The target is a SnoaL-like protein from Oryzihumus.

Target sequence: MAQHQQTIIPPRTFDLQGFTAAVRAKDADRWSDYFDEDAEWLEFRHDQPPSHPHRMQGNIAIHAGLRSVCAGDYGMEVEDTAMSGPNVWFRLVLTRPDGSRVLEHVHLAVADNGLIHRQTDIEAWDLT

Starting minibinder sequence: MDRERWERRAEELLDVLRELQRRLRAAGEEPYDNPDYADLLDQYAIVSNALYDGSDLSDAADRAMAEAIARVREELER

A model of the two together, with the target as the first chain:
Amino acid sequence: MAQHQQTIIPPRTFDLQGFTAAVRAKDADRWSDYFDEDAEWLEFRHDQPPSHPHRMQGNIAIHAGLRSVCAGDYGMEVEDTAMSGPNVWFRLVLTRPDGSRVLEHVHLAVADNGLIHRQTDIEAWDLT
Amino acid sequence: MDRERWERRAEELLDVLRELQRRLRAAGEEPYDNPDYADLLDQYAIVSNALYDGSDLSDAADRAMAEAIARVREELER
């Protein structure tokens, strides 16, 4: 018998293409599958400053939130993606029917299993 | 107080959803394809949104949540 080299499952690569396709399709169910069970999503915006952000803890809470936002009448675009090691960055653009927009600078921290364990959004909103 | 009531419901829903998710995945099933999981997830979204924007929920909504929780908990005990 040849030498038994232990096969260690390597860290899974984040499926950036599949993730962005789910976002663009507003497919909340597939989108939520990219989040680890204990993932955290933090949002910072004009009325949710760093001292008290909006927070979703766990992929179930994230899934429920994504179903709510994807049911809304927003267009969703993903722009300017970049990936380096466990880090993914992109701009998420939500466009309402009246043309007003929410611009989100997004950072994803990816765990060794290839799933997101933390997302942070810094948001700028059209308020008129 | 209504906020404490809905926070308690949200915690109950998450507890049941987490266990159901675990079992469905162990069985090789996608949680969001399961009708009970989808129903409880929608109930959680309703409570979570009410807590977020400070609105209240009806007694009928609360009863529906309790019934759904109880039914799924019974199935999880099998």

Nothing here is measured in an assay; all structures and effects on binding are computed predictions.

The first step, Arg25Lys with Tyr44Arg, is expected to weaken binding greatly. Binder Arg25 originally forms a salt bridge with target Asp33, and Tyr44 rests against target Ala61 and Ala64. The variant cannot be placed reliably. A charge probably suits those alanines poorly, although either substitution could be responsible.

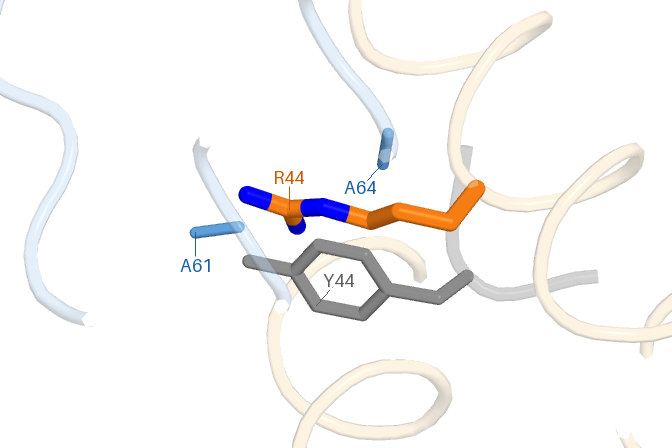
Tyr44Arg is shown near target Ala61 and Ala64, with the old side chain gray, the new one orange and target residues blue. Dashes in these pictures mark polar contacts in a single prediction; a bond that most other predictions lack is treated as absent in the text.

Put simply, Leu17Phe with Ala38Trp makes the modelled binder stick far less tightly. Binder Leu17 lies against target Ile60, while Ala38 only grazes target Arg67. Both substitutions add bulk, so crowding is plausible, but no dependable bound structure emerges.

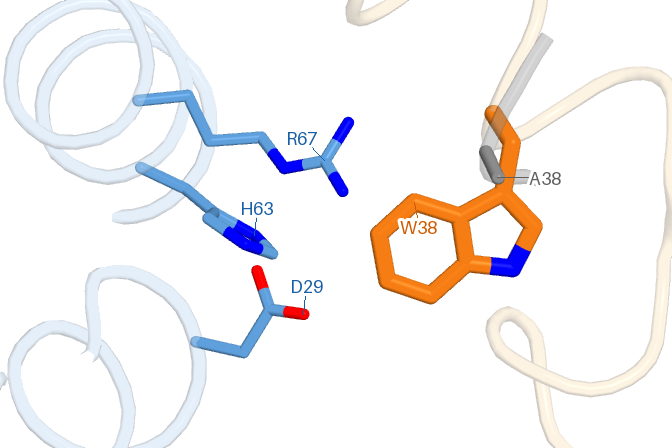
Ala38Trp near target Asp29, His63 and Arg67.

Next, Leu41Met is examined, and predicted binding is sharply diminished. In the binder's second helix, leucine touches target His63, Ala64 and Arg67. Methionine trades Arg67 for target Ile60, and neighbouring binder Asp42 loses its salt bridge to Arg67. This loosened hold on the arginine may explain the decline.

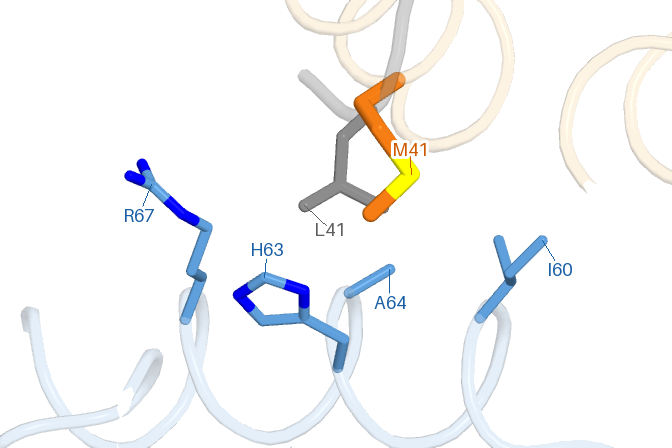
Leu41Met among target Ile60, His63, Ala64 and Arg67.

For Leu17Trp, the computed effect on binding is strongly unfavorable. The large indole may not fit where leucine meets target Ile60, though the variant's position is too uncertain to tell.

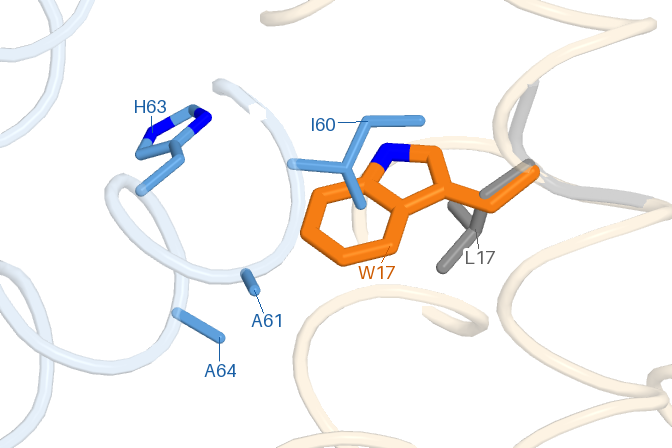
Leu17Trp, overlaid on the earlier pose, near target Ile60 and Ala64.

Ala38Asp with Leu41Ala renders the modelled binder much less sticky. Alanine has little of leucine's reach toward target His63, Ala64 and Arg67, and aspartate adds charge where the binder only brushed Arg67. Without a credible complex, their contributions remain unresolved.

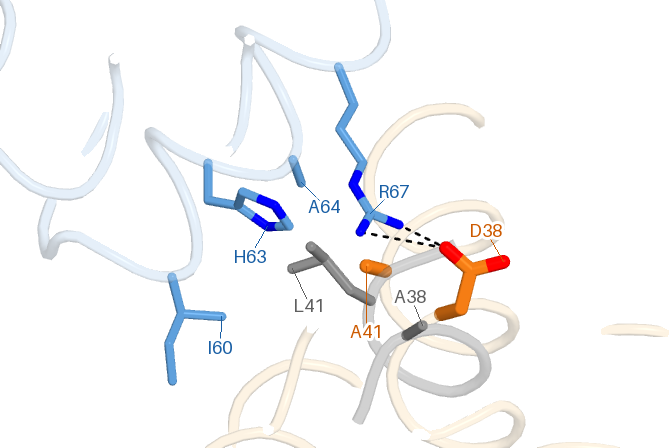
Leu41Ala and Ala38Asp near target His63, Ala64 and Arg67.

Leu41Met with Asn49Asp is expected to weaken binding. Methionine again exchanges target Arg67 for Ile60. Binder Asp42 loses its bridge to target Arg67, and binder Tyr32 its hydrogen bond to target Asp33. Binder position 49 scarcely reaches target Ser68 in either form, so the contacts do not explain why the penalty is milder than for Leu41Met alone.

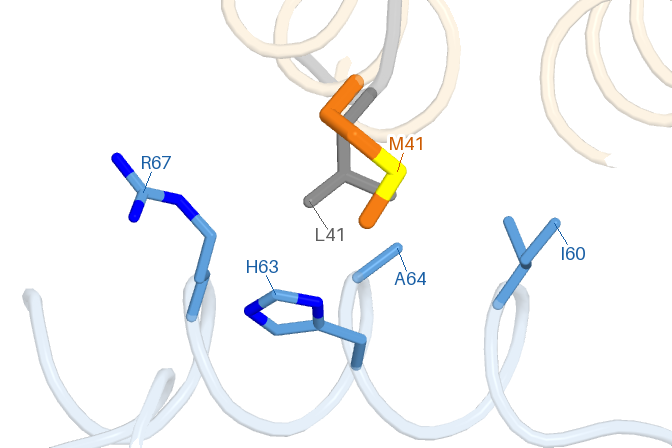
Leu41Met beside target Ile60, His63, Ala64 and Arg67.

Leu17Arg makes the binder hold on far less tightly in the prediction, with no trustworthy bound arrangement. A long, charged side chain is presumably a poor replacement for leucine against the nonpolar target Ile60.

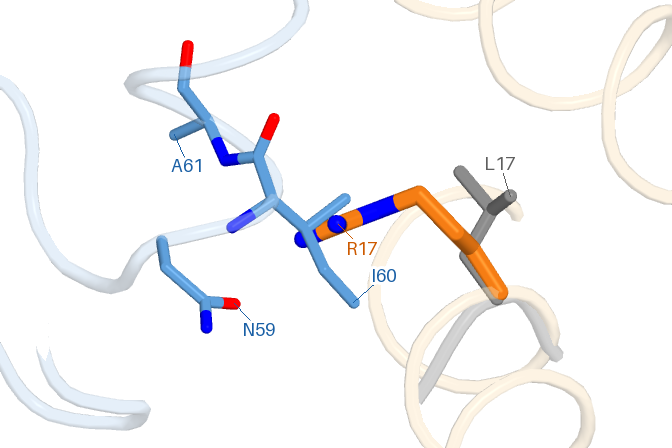
Leu17Arg, overlaid on the earlier pose, near target Asn59, Ile60 and Ala61.

Here Gln21His is examined with Leu41Met, and computed binding is greatly diminished. Binder Gln21 originally leans on target Ile60, and Leu41 on target His63, Ala64 and Arg67; the new contacts are uncertain. Since Leu41Met is damaging alone, this step says little about histidine.

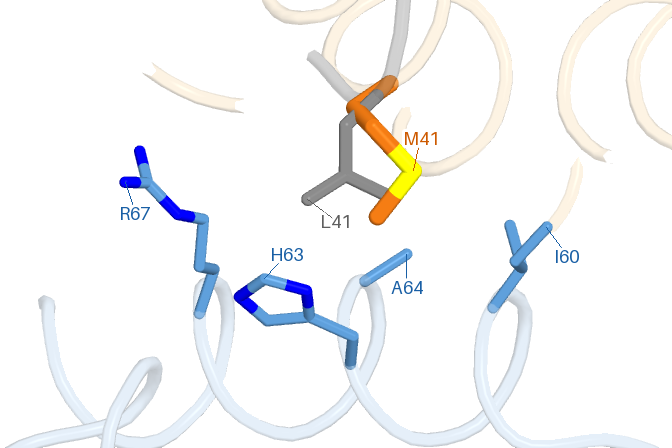
Leu41Met with target Ile60, His63, Ala64 and Arg67.

The predicted effect of Leu17Asp is strongly unfavorable, and no convincing complex forms. Aspartate offers little nonpolar surface to target Ile60. Taken with the aromatic and arginine variants, this suggests that binder position 17 needs both hydrophobicity and moderate size.

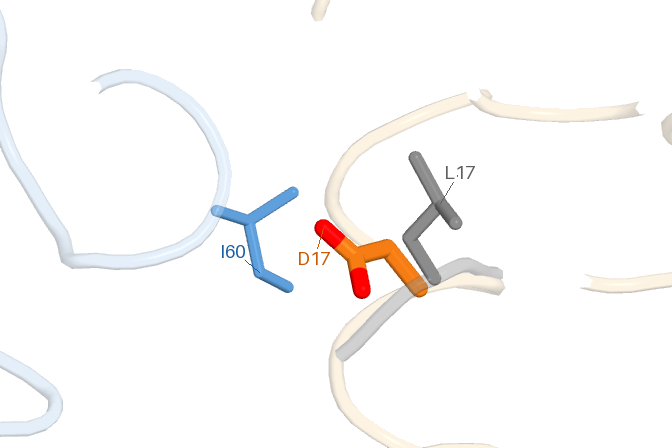
Leu17Asp, overlaid on the earlier pose, beside target Ile60.

Arg25Pro with Leu41Arg renders the modelled binder far less sticky and leaves its placement unclear. Proline cannot keep the salt bridge to target Asp33 and may distort the binder's first helix. Arginine puts positive charge where leucine touched target Arg67, which could be repulsive.

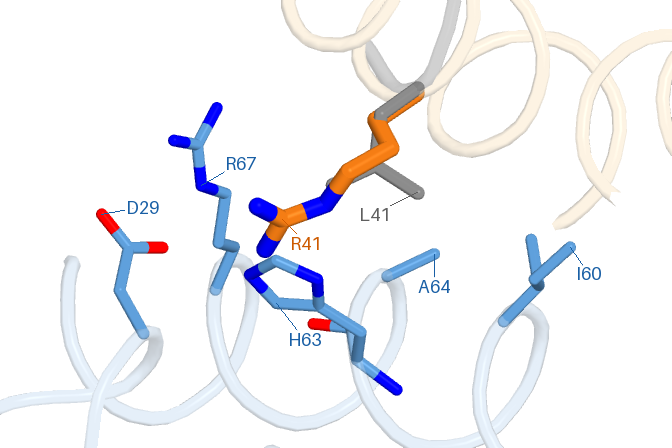
Leu41Arg, overlaid on the earlier pose, near target His63, Ala64 and Arg67.

Tyr32Phe with Tyr37Leu is expected to weaken binding severely. In the binder's loop, Tyr32 lies against target Asp29 and His63 and hydrogen-bonds to Asp33, while binder Tyr37 only skims target Ile60 and His63. Phenylalanine retains bulk without the bonding hydroxyl, which may be costly, but the new geometry is unreliable and leucine could equally matter. The starting sequence remains the best design so far.

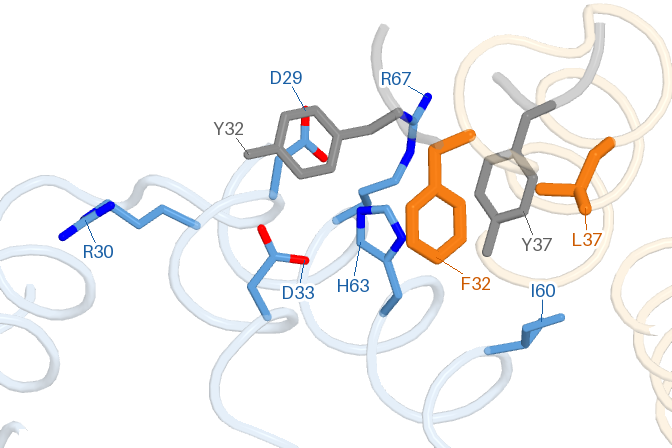
Tyr32Phe and Tyr37Leu near target Asp29, Asp33, Ile60 and His63.

Put simply, Tyr32Ser makes the modelled binder stick more tightly. Serine keeps contact with target Asp29 but gives up His63 and the hydrogen bond to Asp33, while binder Glu30 gains a salt bridge with target Arg30. A small polar residue may let the loop settle more comfortably on this charged surface. The substitution is carried forward.

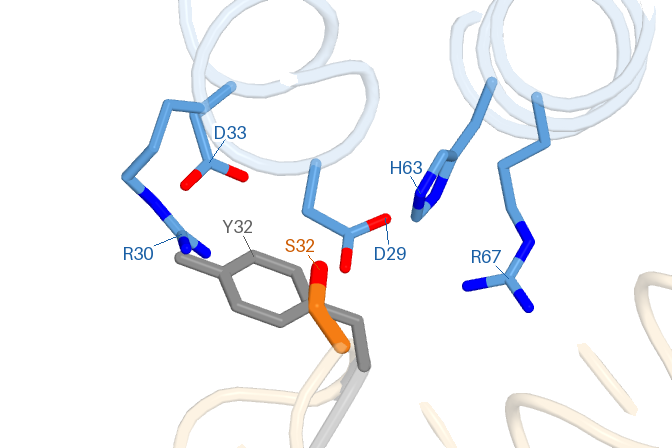
Tyr32Ser near target Asp29, Arg30, Asp33 and His63.

On that background, Glu30Arg is examined with Leu41Ser, and predicted binding is enhanced. Binder Glu30 pairs with target Arg30 but also sits near the like-charged target Asp33. Arginine instead forms a salt bridge with Asp33, rests on target Asp29 and hydrogen-bonds to its backbone. Binder Ser41 replaces leucine's packing with hydrogen bonds to target His63 and the Ala64 backbone, and binder Tyr37 now settles against His63. Better charge matching and new polar contacts may both contribute. Both substitutions join the best design so far.

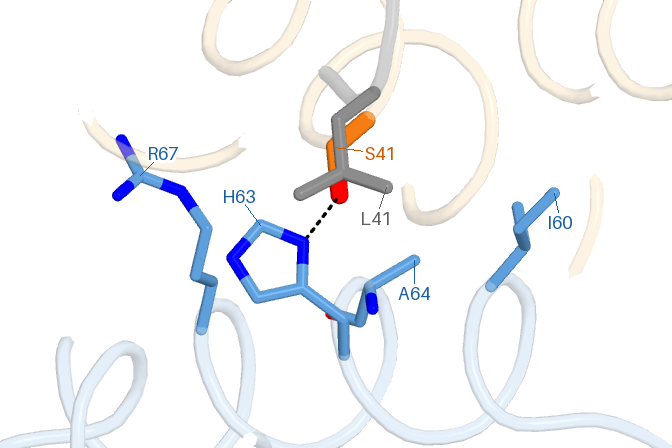
Leu41Ser among target Ile60, His63, Ala64 and Arg67.

For Tyr37Phe, the computed effect on binding is unfavorable. Either ring lies against target His63, so the contacts offer no explanation, although the comparison suggests that the hydroxyl is useful.

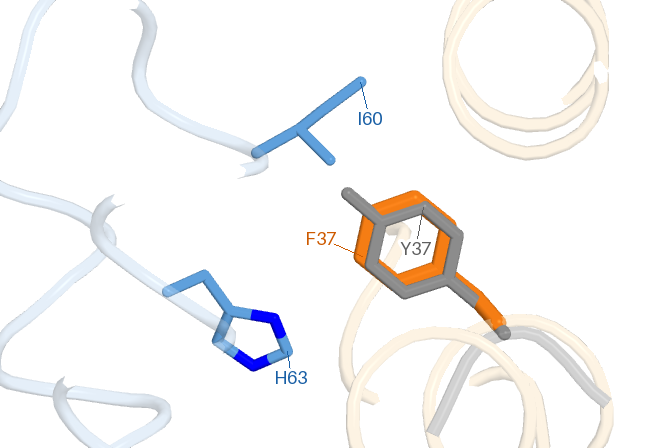
Tyr37Phe beside target Ile60 and His63.

Tyr37Trp with Asp42Glu renders the modelled binder less sticky. Tryptophan keeps the contact with target His63, and glutamate preserves the bridge to target Arg67 while also lying against it, but the binder shifts. Its Arg18 and Arg22 reach target Glu37, and its Arg25 bonds to the backbone of target Asp33. Meanwhile, binder Arg18 and Gln21 leave target Ile60, and binder Tyr44 leaves target Ala61. The new contacts apparently do not repay the lost nonpolar packing.

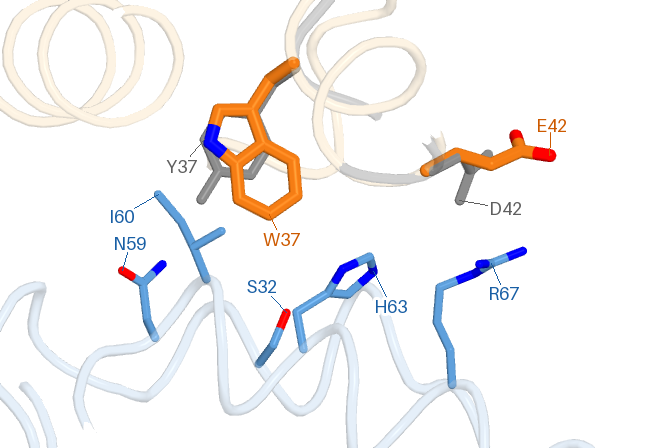
Tyr37Trp and Asp42Glu, with the old binder overlaid on the new pose, near target Ile60, His63 and Arg67.

Gln21Tyr with Ala45Met is expected to improve binding. Tyrosine gives up glutamine's hydrogen bond to target Asn59 but stays against Ile60. Methionine extends alanine's contact with target Ala64 to Gly65 and Ser68. Elsewhere, binder Leu14 reaches target Ala61, binder Arg25 bridges to target Asp33, and binder Tyr37 hydrogen-bonds to target His63. Broader coverage of the target helix is a plausible cause, though neither substitution is isolated. Both are kept.

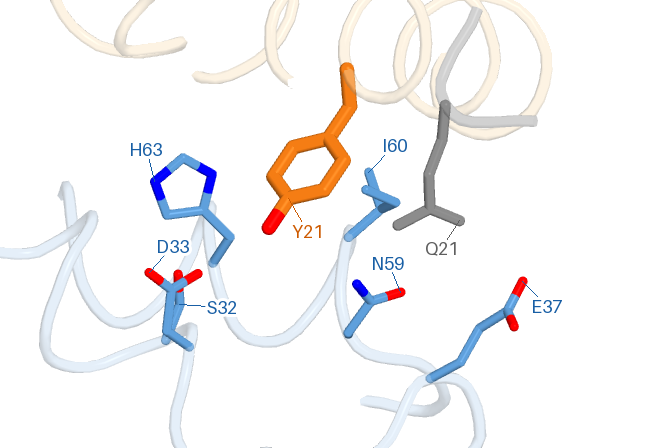
Gln21Tyr near target Asn59, Ile60 and His63.

Met45Arg leaves the binder predicted to stick about as tightly as before. Arginine still touches target Gly65 and Ser68 but not Ala64, and binder Ala38 loses a backbone hydrogen bond to target Arg67. Arginine's long aliphatic stem may stand in for methionine. The best design so far retains Met45.

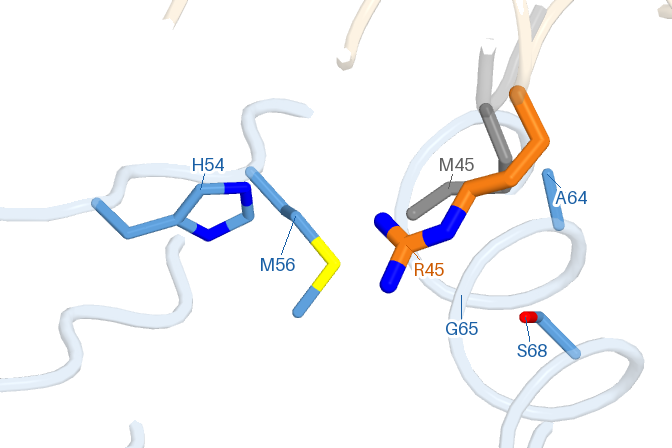
Met45Arg near target Ala64, Gly65 and Ser68.

The best design overall carries Gln21Tyr, Glu30Arg, Tyr32Ser, Leu41Ser and Ala45Met. It is predicted to bind far better than the start, through a confidently modelled interface.

Final sequence: MDRERWERRAEELLDVLRELYRRLRAAGERPSDNPDYADLSDQYMIVSNALYDGSDLSDAADRAMAEAIARVREELER

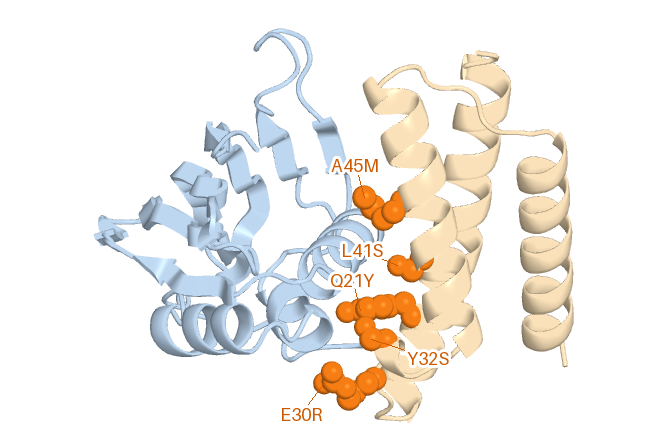
The whole final complex, with the target pale blue, the binder pale orange and side chains that differ from the start as orange spheres.

The predictions favor a binder that covers the target helix from Ile60 to Ser68. Binder Leu14, Leu17, Arg18 and Tyr21 gather around target Ile60, with a medium-sized aliphatic residue preferred at 17. Binder Tyr44 covers target Ala61 and Ala64, and a long side chain at 45 reaches target Gly65 and Ser68. Further along, binder Ser48 hydrogen-bonds to target His54, and binder Tyr52 lies against target Arg45, Gln48 and His52 through His54, although no step varies these two.

Around this patch, the predictions favor complementary charges and hydrogen bonds. In the final model, binder Arg25 pairs with target Asp33, binder Arg30 with target Asp27 and Asp29, and binder Asp42 with target Arg67. Small serines at binder positions 32 and 41 also bond to Arg67, and binder Tyr37 to target His63. The predictions disfavor bulk or charge at binder position 17, methionine at 41 and loss of the hydroxyl at 37. Replacing binder Arg25, Ala38, Asp42 or Tyr44 also warrants caution, though that evidence comes only from paired substitutions.